# Antibody edits at a charged and hydrophobic site on NERD

How can an antibody cover exposed hydrophobic side chains when lysines, arginines and polar groups lie right beside them? Burying the former is favorable, while stripping water from the latter has a cost. This site on zinc finger CCCH domain-containing protein 19 (NERD), from Arabidopsis thaliana, poses that problem.

Target sequence: SDETMEWASKELLDLVVHMRRGDRSFLPMLEVQTLLLAYIKRYNLRDPRRKSQVICDSRLQNLFGKSHVGHFEMLNLLDSHFLK

Starting antibody Fv: VH: QVQLVESGGGVVQPGRSLRLSCTASGFTFNSYDMHWVRQAPGKGLEWVAAISYDGREKWYADSVKGRFTISRDNSKNILFLQMDSLRLEDTAVYYCARDDWASAFDIWGQGTLVTFSS VL: DIQMTQSPSSVSASVGDRVTITCRASQGIYSWLAWYQQKPGKAPKLLIYDASSLQSGVPSRFSGSGSGSDFTLTISSLQPEDFATYYCQQTNVFPYTFGGGTKVEHK

Structure prediction before any mutation:
């Protein structure tokens, strides 16, 4: 049901639910950033040729809309995914 | 071989401006995010600002936000810190540092000192 | 901001001693933590990244451990060149905050 307003975009919730084993409870920006960095490390998504870049897998491509995203760029892009 | 060299520090009056430079050599400068870190005399390290490899994303510590501007010229391999409305609390040695992301700050410059005259 | 609490603030030690320095983050930072060594008048030098990974060229007597919010730097047998100030830094989220430092000095 859609009785409860979601705090985040579908794309962000997909990441959060994946990393938190189904838990979709609200996370503040700082916690989401931490989770995103943990995700990138877990799946080894750093571009070895461009040290500042992330090679997006399908989930991150849905989230950021790019096949490659800069480390700082992705942190700035997260803001638009919080829907409050 | 791999080297960062800061310059532009000096003695200034409060309220004035300074522009620090950091010249990089021995590595592909535009492949790395870069940072400024400062250290007040006898004190610890304080992160100041960061800039993405392409210069498009910038981040600042709250203590300098609105007064300092980080920038880079990738064609000349130079990182800059424009410091406006300087205050006595900005007294420090300023270091530039290379961010190897998961490897933290692996290369630092020697630092450039900013102090104030009365 | 993530506060990094480093202890002790200073250690008196002799060559050959085992030295342990701790660093606590105000929230979980997984393993996004670095350790730096700084000698007077010099820039910091990276020792450990990712909490436990030894930087190239750093002697194996240096080791890092911990995850989450509690981290330790260990020098297994202190050498004369190890008298310095040591800093931890979280690199999880901006601002990339440093601990207050630990001065390791000759007893």
């Amino acid at each position: 049901s859609d009785e409860t307003m979601e705090w985040a975009s579908k794309e962000l919730l997909d990441l959060v639910v994946h990393m938190r084993r189904g838990d979709r409870s609200f996370l503040p920006m700082l916690e989401v950033q931490t989770l995103l960095l943990a995700y990138i490390k877990r799946y080894n998504l750093r571009d070895p040729r461009r040290k500042s870049q992330v090679i997006c897998d399908s989930r991150l491509q849905n989230l950021f809309g790019k096949s490659h995203v800069g480390h700082f760029e992705m942190l700035n892009l997260l803001d638009s995914h919080f829907l409050k | 071989q791999v080297q960062l060299v800061e310059s532009g520090g000096g003695v200034v009056q409060p309220g004035r401006s300074l522009r620090l430079s950091c010249t990089a050599s021995g590595f592909t400068f535009n492949s790395y995010d870069m940072h400024w870190v400062r250290q007040a005399p006898g004190k610890g390290l304080e992160w100041v600002a960061a800039i993405s490899y392409d210069g498009r994303e910038k981040w600042y510590a709250d203590s300098v936000k609105g007064r300092f501007t980080i920038s880079r010229d990738n064609s000349k391999n130079i990182l800059f810190l424009q410091m406006d409305s300087l205050r006595l609390e900005d007294t420090a040695v300023y270091y530039c540092a290379r961010d190897d992301w998961a490897s933290a700050f692996d290369i630092w410059g020697q630092g450039t000192l900013v102090t104030f005259s009365s | 901001d993530i506060q990094m609490t480093q202890s002790p603030s200073s250690v008196s030690a002799s060559v050959g001693d085992r030295v342990t320095i701790t660093c606590r983050a105000s929230q979980g930072i997984y393993s996004w933590l670095a350790w730096y060594q700084q000698k007077p008048g010099k820039a910091p030098k990276l020792l450990i990244y990712d909490a436990s990974s030894l930087q190239s060229g750093v002697p194996s007597r240096f080791s890092g451990s911990g995850s989450g919010s509690d981290f330790t730097l260990t020098i297994s047998s202190l050498q004369p060149e190890d008298f310095a100030t040591y800093y931890c830094q979280q690199t999880n989220v901006f601002p990339y905050t440093f601990g207050g430092g630990t001065k390791v000095e000759h007893k």

All structures and outcomes here are computed, and none is confirmed by experiment. Binder residues carry HC for heavy chain or LC for light chain, and unprefixed residues belong to the target. Numbering runs sequentially along each chain, with no antibody scheme applied. Each candidate is built on and compared with the running best, initially the starting Fv.

## HC A50I

Should HC A50I go into the affinity-maturation round?

No; it is predicted to undermine binding. HC A50, in CDR-H2, rests against the target's F72. The isoleucine candidate cannot be placed reliably, so its contacts are unknown, but a branched side chain may be too bulky here.

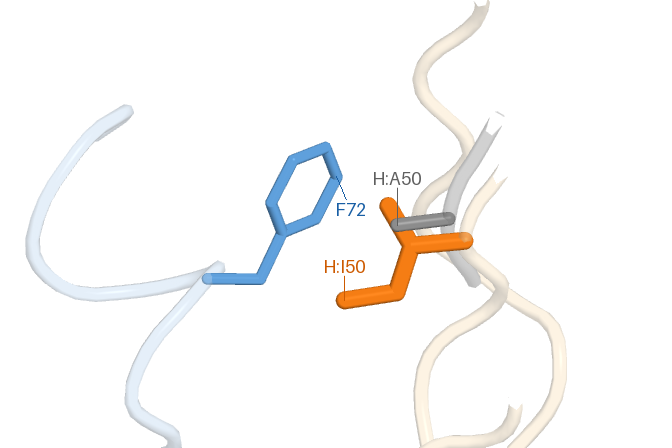
HC A50I near target F72, with the old side chain gray, the new one orange and target residues blue. The close-ups each come from a single predicted structure, whose polar contacts are dashed; the text goes by what most predictions agree on, which may be fewer bonds.

## HC Y53S

Should I prioritize HC Y53S when choosing which binders to make?

There is no particular reason to; predicted binding is about the same, so tyrosine stays. In CDR-H2, it lies against target S52 and Q53 and hydrogen-bonds to Q53. Serine bonds to S52 instead, while HC S31 gains a backbone hydrogen bond with K51 and LC I2 reaches L30. These gains may offset the missing ring.

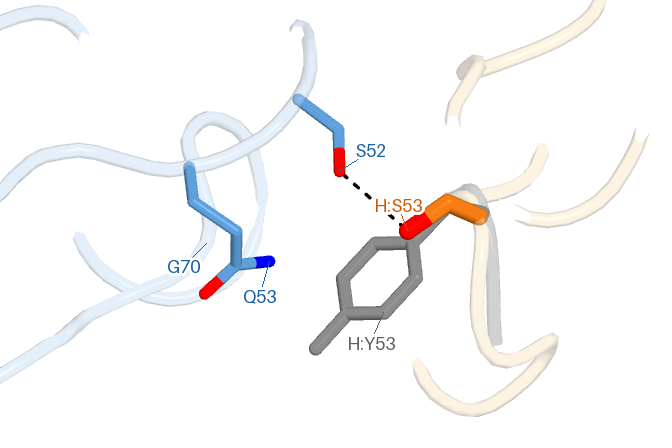
HC Y53S with target S52, Q53 and G70.

## HC E57S

Does HC E57S lose or gain affinity relative to the running best?

Essentially neither, in the prediction, and it is not adopted. The CDR-H2 glutamate touches F72 and E73 and hydrogen-bonds to N76. The serine candidate's placement is uncertain, so contacts cannot explain the tie.

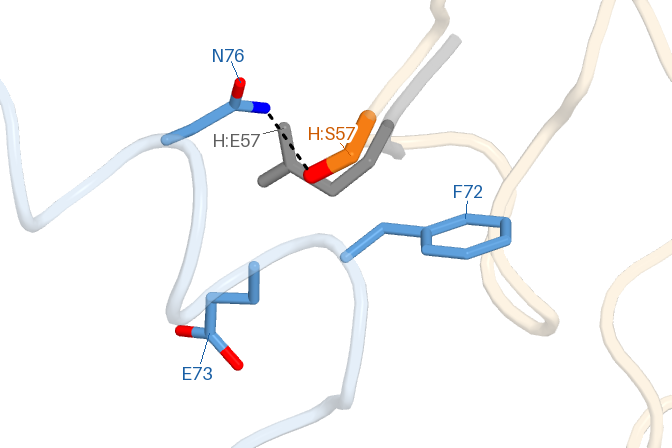
HC E57S with target F72, E73 and N76.

## HC E57D

Does HC E57D belong in the affinity-maturation round?

Yes; it is predicted to boost binding and becomes the running best. Aspartate keeps the same contacts with F72 and E73 and the hydrogen bond to N76, so these alone do not explain the gain. Perhaps the shorter side chain gives up less freedom on binding.

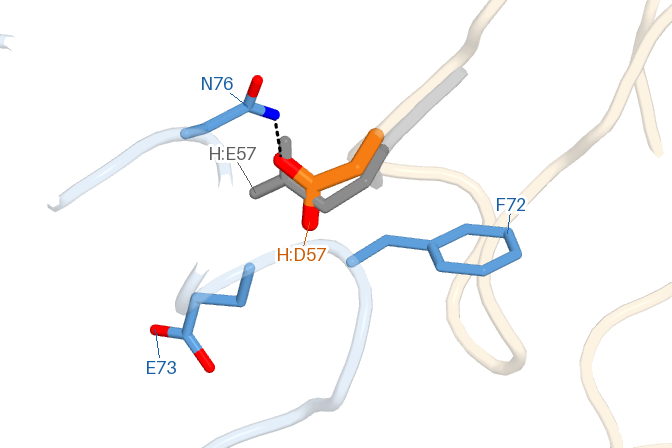
HC E57D with target F72, E73 and N76.

## HC S31T

Is HC S31T one to prioritize?

No, deprioritize it; computed binding falls. HC S31, in CDR-H1, shares a backbone hydrogen bond with target S52, whereas threonine only grazes R50, K51 and S52. Other contacts shift too: HC W101 gains D47 and P48 but loses V54, and HC W59 loses N76. The extra methyl group may disturb how the loops meet.

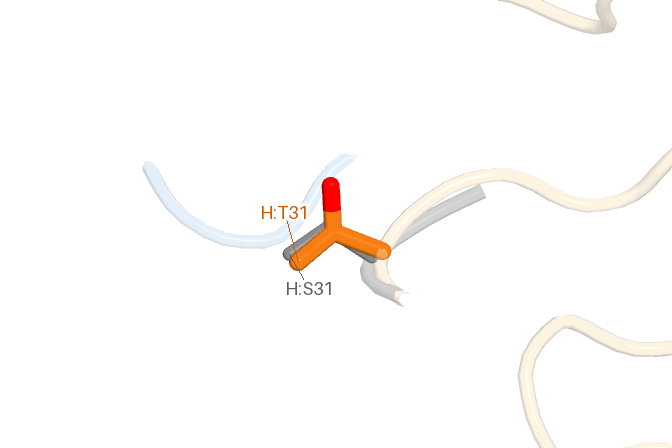
HC S31T, with no target residue near enough to draw.

## LC N92Y

Could you tell me whether LC N92Y loses or gains affinity?

It loses a great deal of predicted affinity and is set aside. The CDR-L3 asparagine sits against T34 on a target helix and hydrogen-bonds to it. No dependable arrangement emerges with tyrosine, whose ring is probably too large to reproduce that close polar contact.

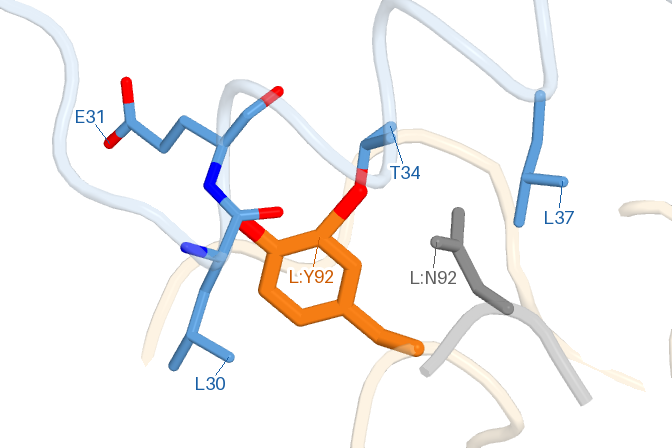
LC N92Y with target L30, E31, T34 and L37.

## LC D50S

Should LC D50S go forward into affinity maturation?

No; it is expected to weaken binding severely. LC D50, in CDR-L2, forms a salt bridge with K41. The serine complex is too uncertain to read, but a neutral side chain cannot supply that charge pairing, which likely accounts for the loss.

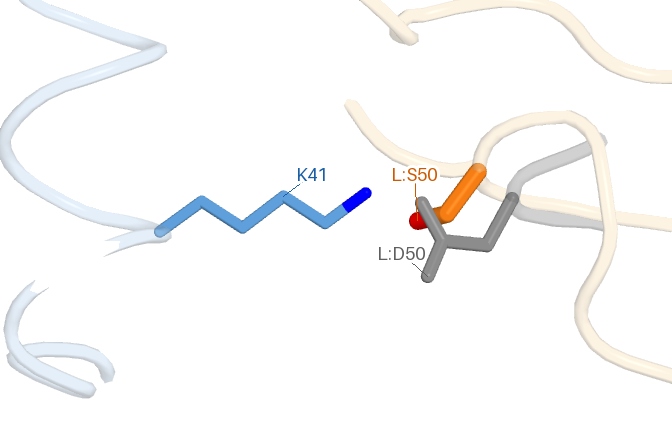
LC D50S with target K41.

## HC A50G

Should HC A50G be high on my list of binders to make?

No; predicted binding falls sharply. Glycine removes the methyl group that meets F72 and makes the backbone more flexible, and the resulting complex cannot be modelled with confidence. Since isoleucine also fares worse, alanine appears to be a close fit for the space.

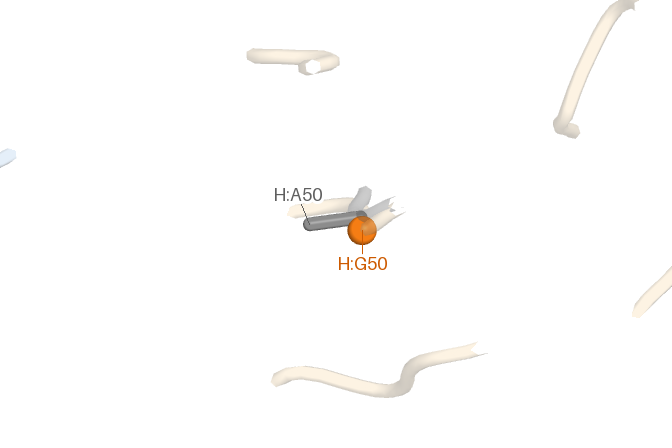
HC A50G, with the old binder laid onto the new pose and no target residue near enough to draw.

## HC S31D

Does affinity rise or fall with HC S31D?

Predicted affinity rises greatly, and the edit joins HC E57D in the running best. Aspartate keeps serine's backbone hydrogen bond with target S52, adds backbone-mediated bonds with K51 and S52, and settles against R50 in a salt bridge. Given that neutral threonine does worse than serine, the negative charge plausibly draws CDR-H1 onto this basic loop.

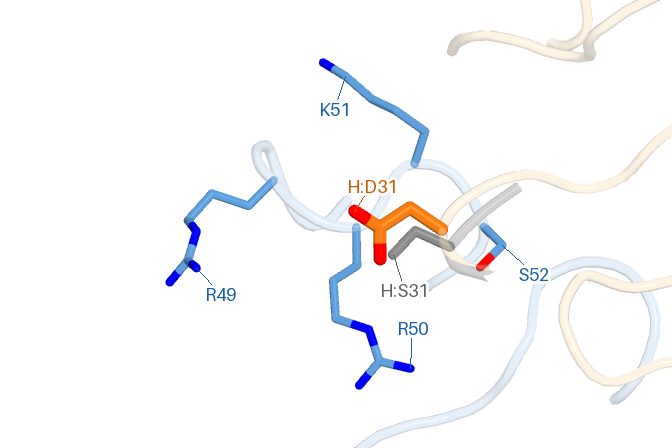
HC S31D with target R49, R50, K51 and S52.

## HC D57M

Should the affinity-maturation round include HC D57M?

No; modelled binding is far weaker. Methionine still touches F72, E73 and N76, but the hydrogen bond to N76 disappears, as do the backbone bonds from HC D31 to K51 and S52. With serine matching glutamate and aspartate beating it, this position seems to prefer polar side chains, especially a short acid.

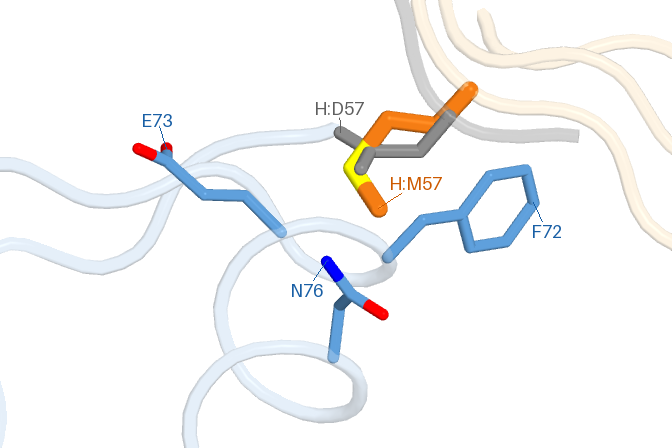
HC D57M with target F72, E73 and N76.

## HC S103D

Does HC S103D deserve priority?

Yes; computed binding rises strongly, making this the running best. HC S103, in CDR-H3, has no consistent target partner, whereas aspartate forms a salt bridge with R46. HC N30 also gains a backbone hydrogen bond to R50. The likely benefit is that an idle position now complements a positive charge.

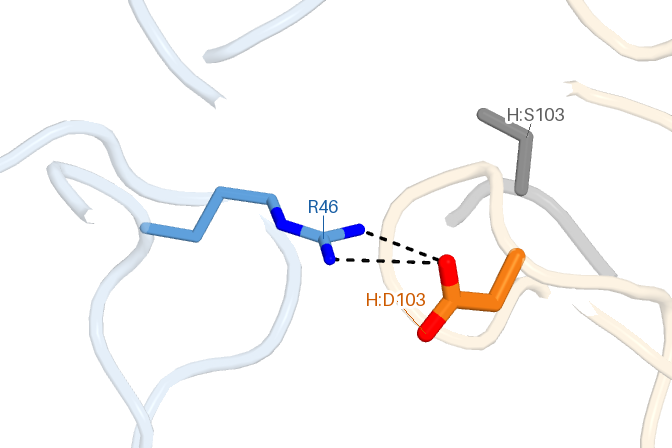
HC S103D with target R46, the old binder laid onto the new pose.

## HC W101M

How does HC W101M compare in affinity with the running best?

It is predicted to lose heavily, so tryptophan stays. This CDR-H3 residue nestles among L37, I40, R46, K51, S52, Q53, V54 and H71, with backbone-mediated hydrogen bonds to R46, K51 and Q53. Methionine yields no trustworthy placement; presumably a thin, flexible chain cannot fill the space of the broad indole ring.

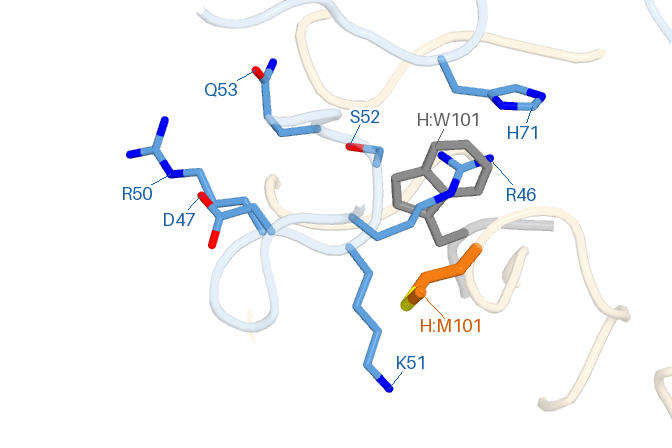
HC W101M with target R46, D47, R50, K51, S52, Q53 and H71.

## LC W32F

Is LC W32F worth taking into affinity maturation?

No; it lowers predicted binding. The CDR-L1 tryptophan lies against L37, K41 and R46, and phenylalanine trades R46 for A38. LC S31 also loses its hydrogen bond to K41. Gains elsewhere, including a salt bridge from HC D103 to K41, apparently do not make up for the smaller ring.

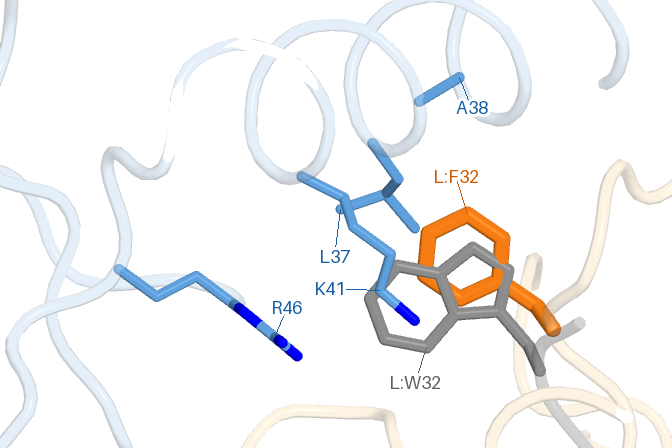
LC W32F with target L37, A38, K41 and R46.

## HC H35L

Would you prioritize making HC H35L?

No; binding is expected to fall. The CDR-H1 histidine only brushes F72, and leucine makes no lasting target contact. Other residues even gain contacts, such as LC Q27 with T34, so the interface does not explain the loss. Histidine may help support the antibody's own loops.

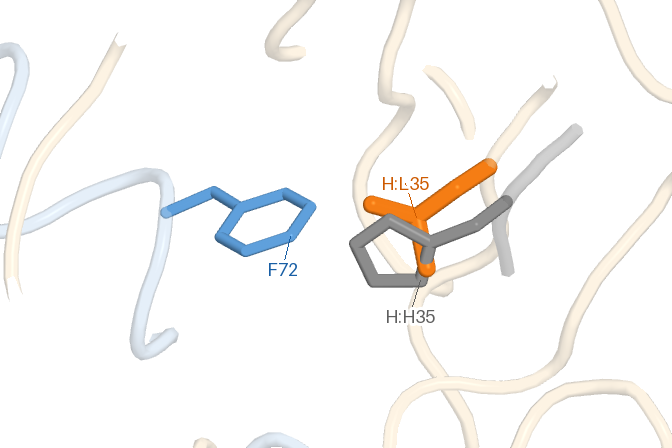
HC H35L with target F72.

## HC S31D + HC E57D + HC S103D

The overall best carries these three edits. It is predicted to bind far better than the start, with a confidently modelled interface.

Final sequence: VH: QVQLVESGGGVVQPGRSLRLSCTASGFTFNDYDMHWVRQAPGKGLEWVAAISYDGRDKWYADSVKGRFTISRDNSKNILFLQMDSLRLEDTAVYYCARDDWADAFDIWGQGTLVTFSS VL: DIQMTQSPSSVSASVGDRVTITCRASQGIYSWLAWYQQKPGKAPKLLIYDASSLQSGVPSRFSGSGSGSDFTLTISSLQPEDFATYYCQQTNVFPYTFGGGTKVEHK

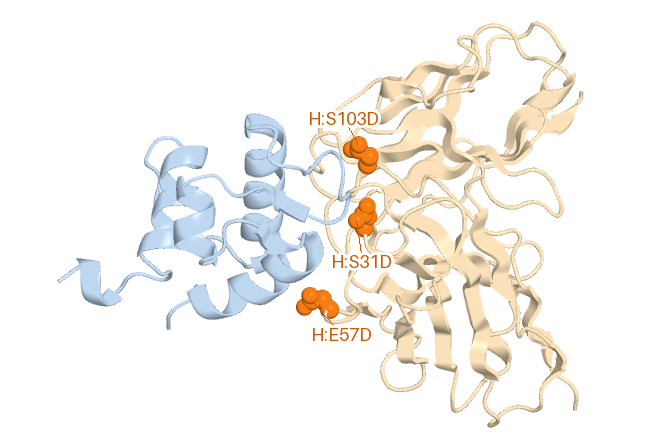
The whole final complex, with the target pale blue, the binder pale orange and the side chains of HC S31D + HC E57D + HC S103D as orange spheres.

## What does this target want from a binder?

The predictions favor aspartates facing the target's basic residues: HC D31 at R50, HC D103 at R46 and LC D50 at K41. HC D100 also pairs with K51, though no candidate tests it. They favor large aromatic rings too, with HC W101 spanning the helices and basic loop and LC W32 lying across L37, K41 and R46.

Around F72, the preference is for a small alanine at HC 50, a short acid at HC 57 that bonds to N76, and histidine over leucine at HC 35. The compact, polar LC N92 suits T34, while HC 53 tolerates either tyrosine or serine.

The predictions argue against shrinking HC W101 or LC W32, neutralizing LC D50, or resizing HC A50. They also disfavor threonine at HC 31, methionine at HC 57 and a bulky ring at LC 92.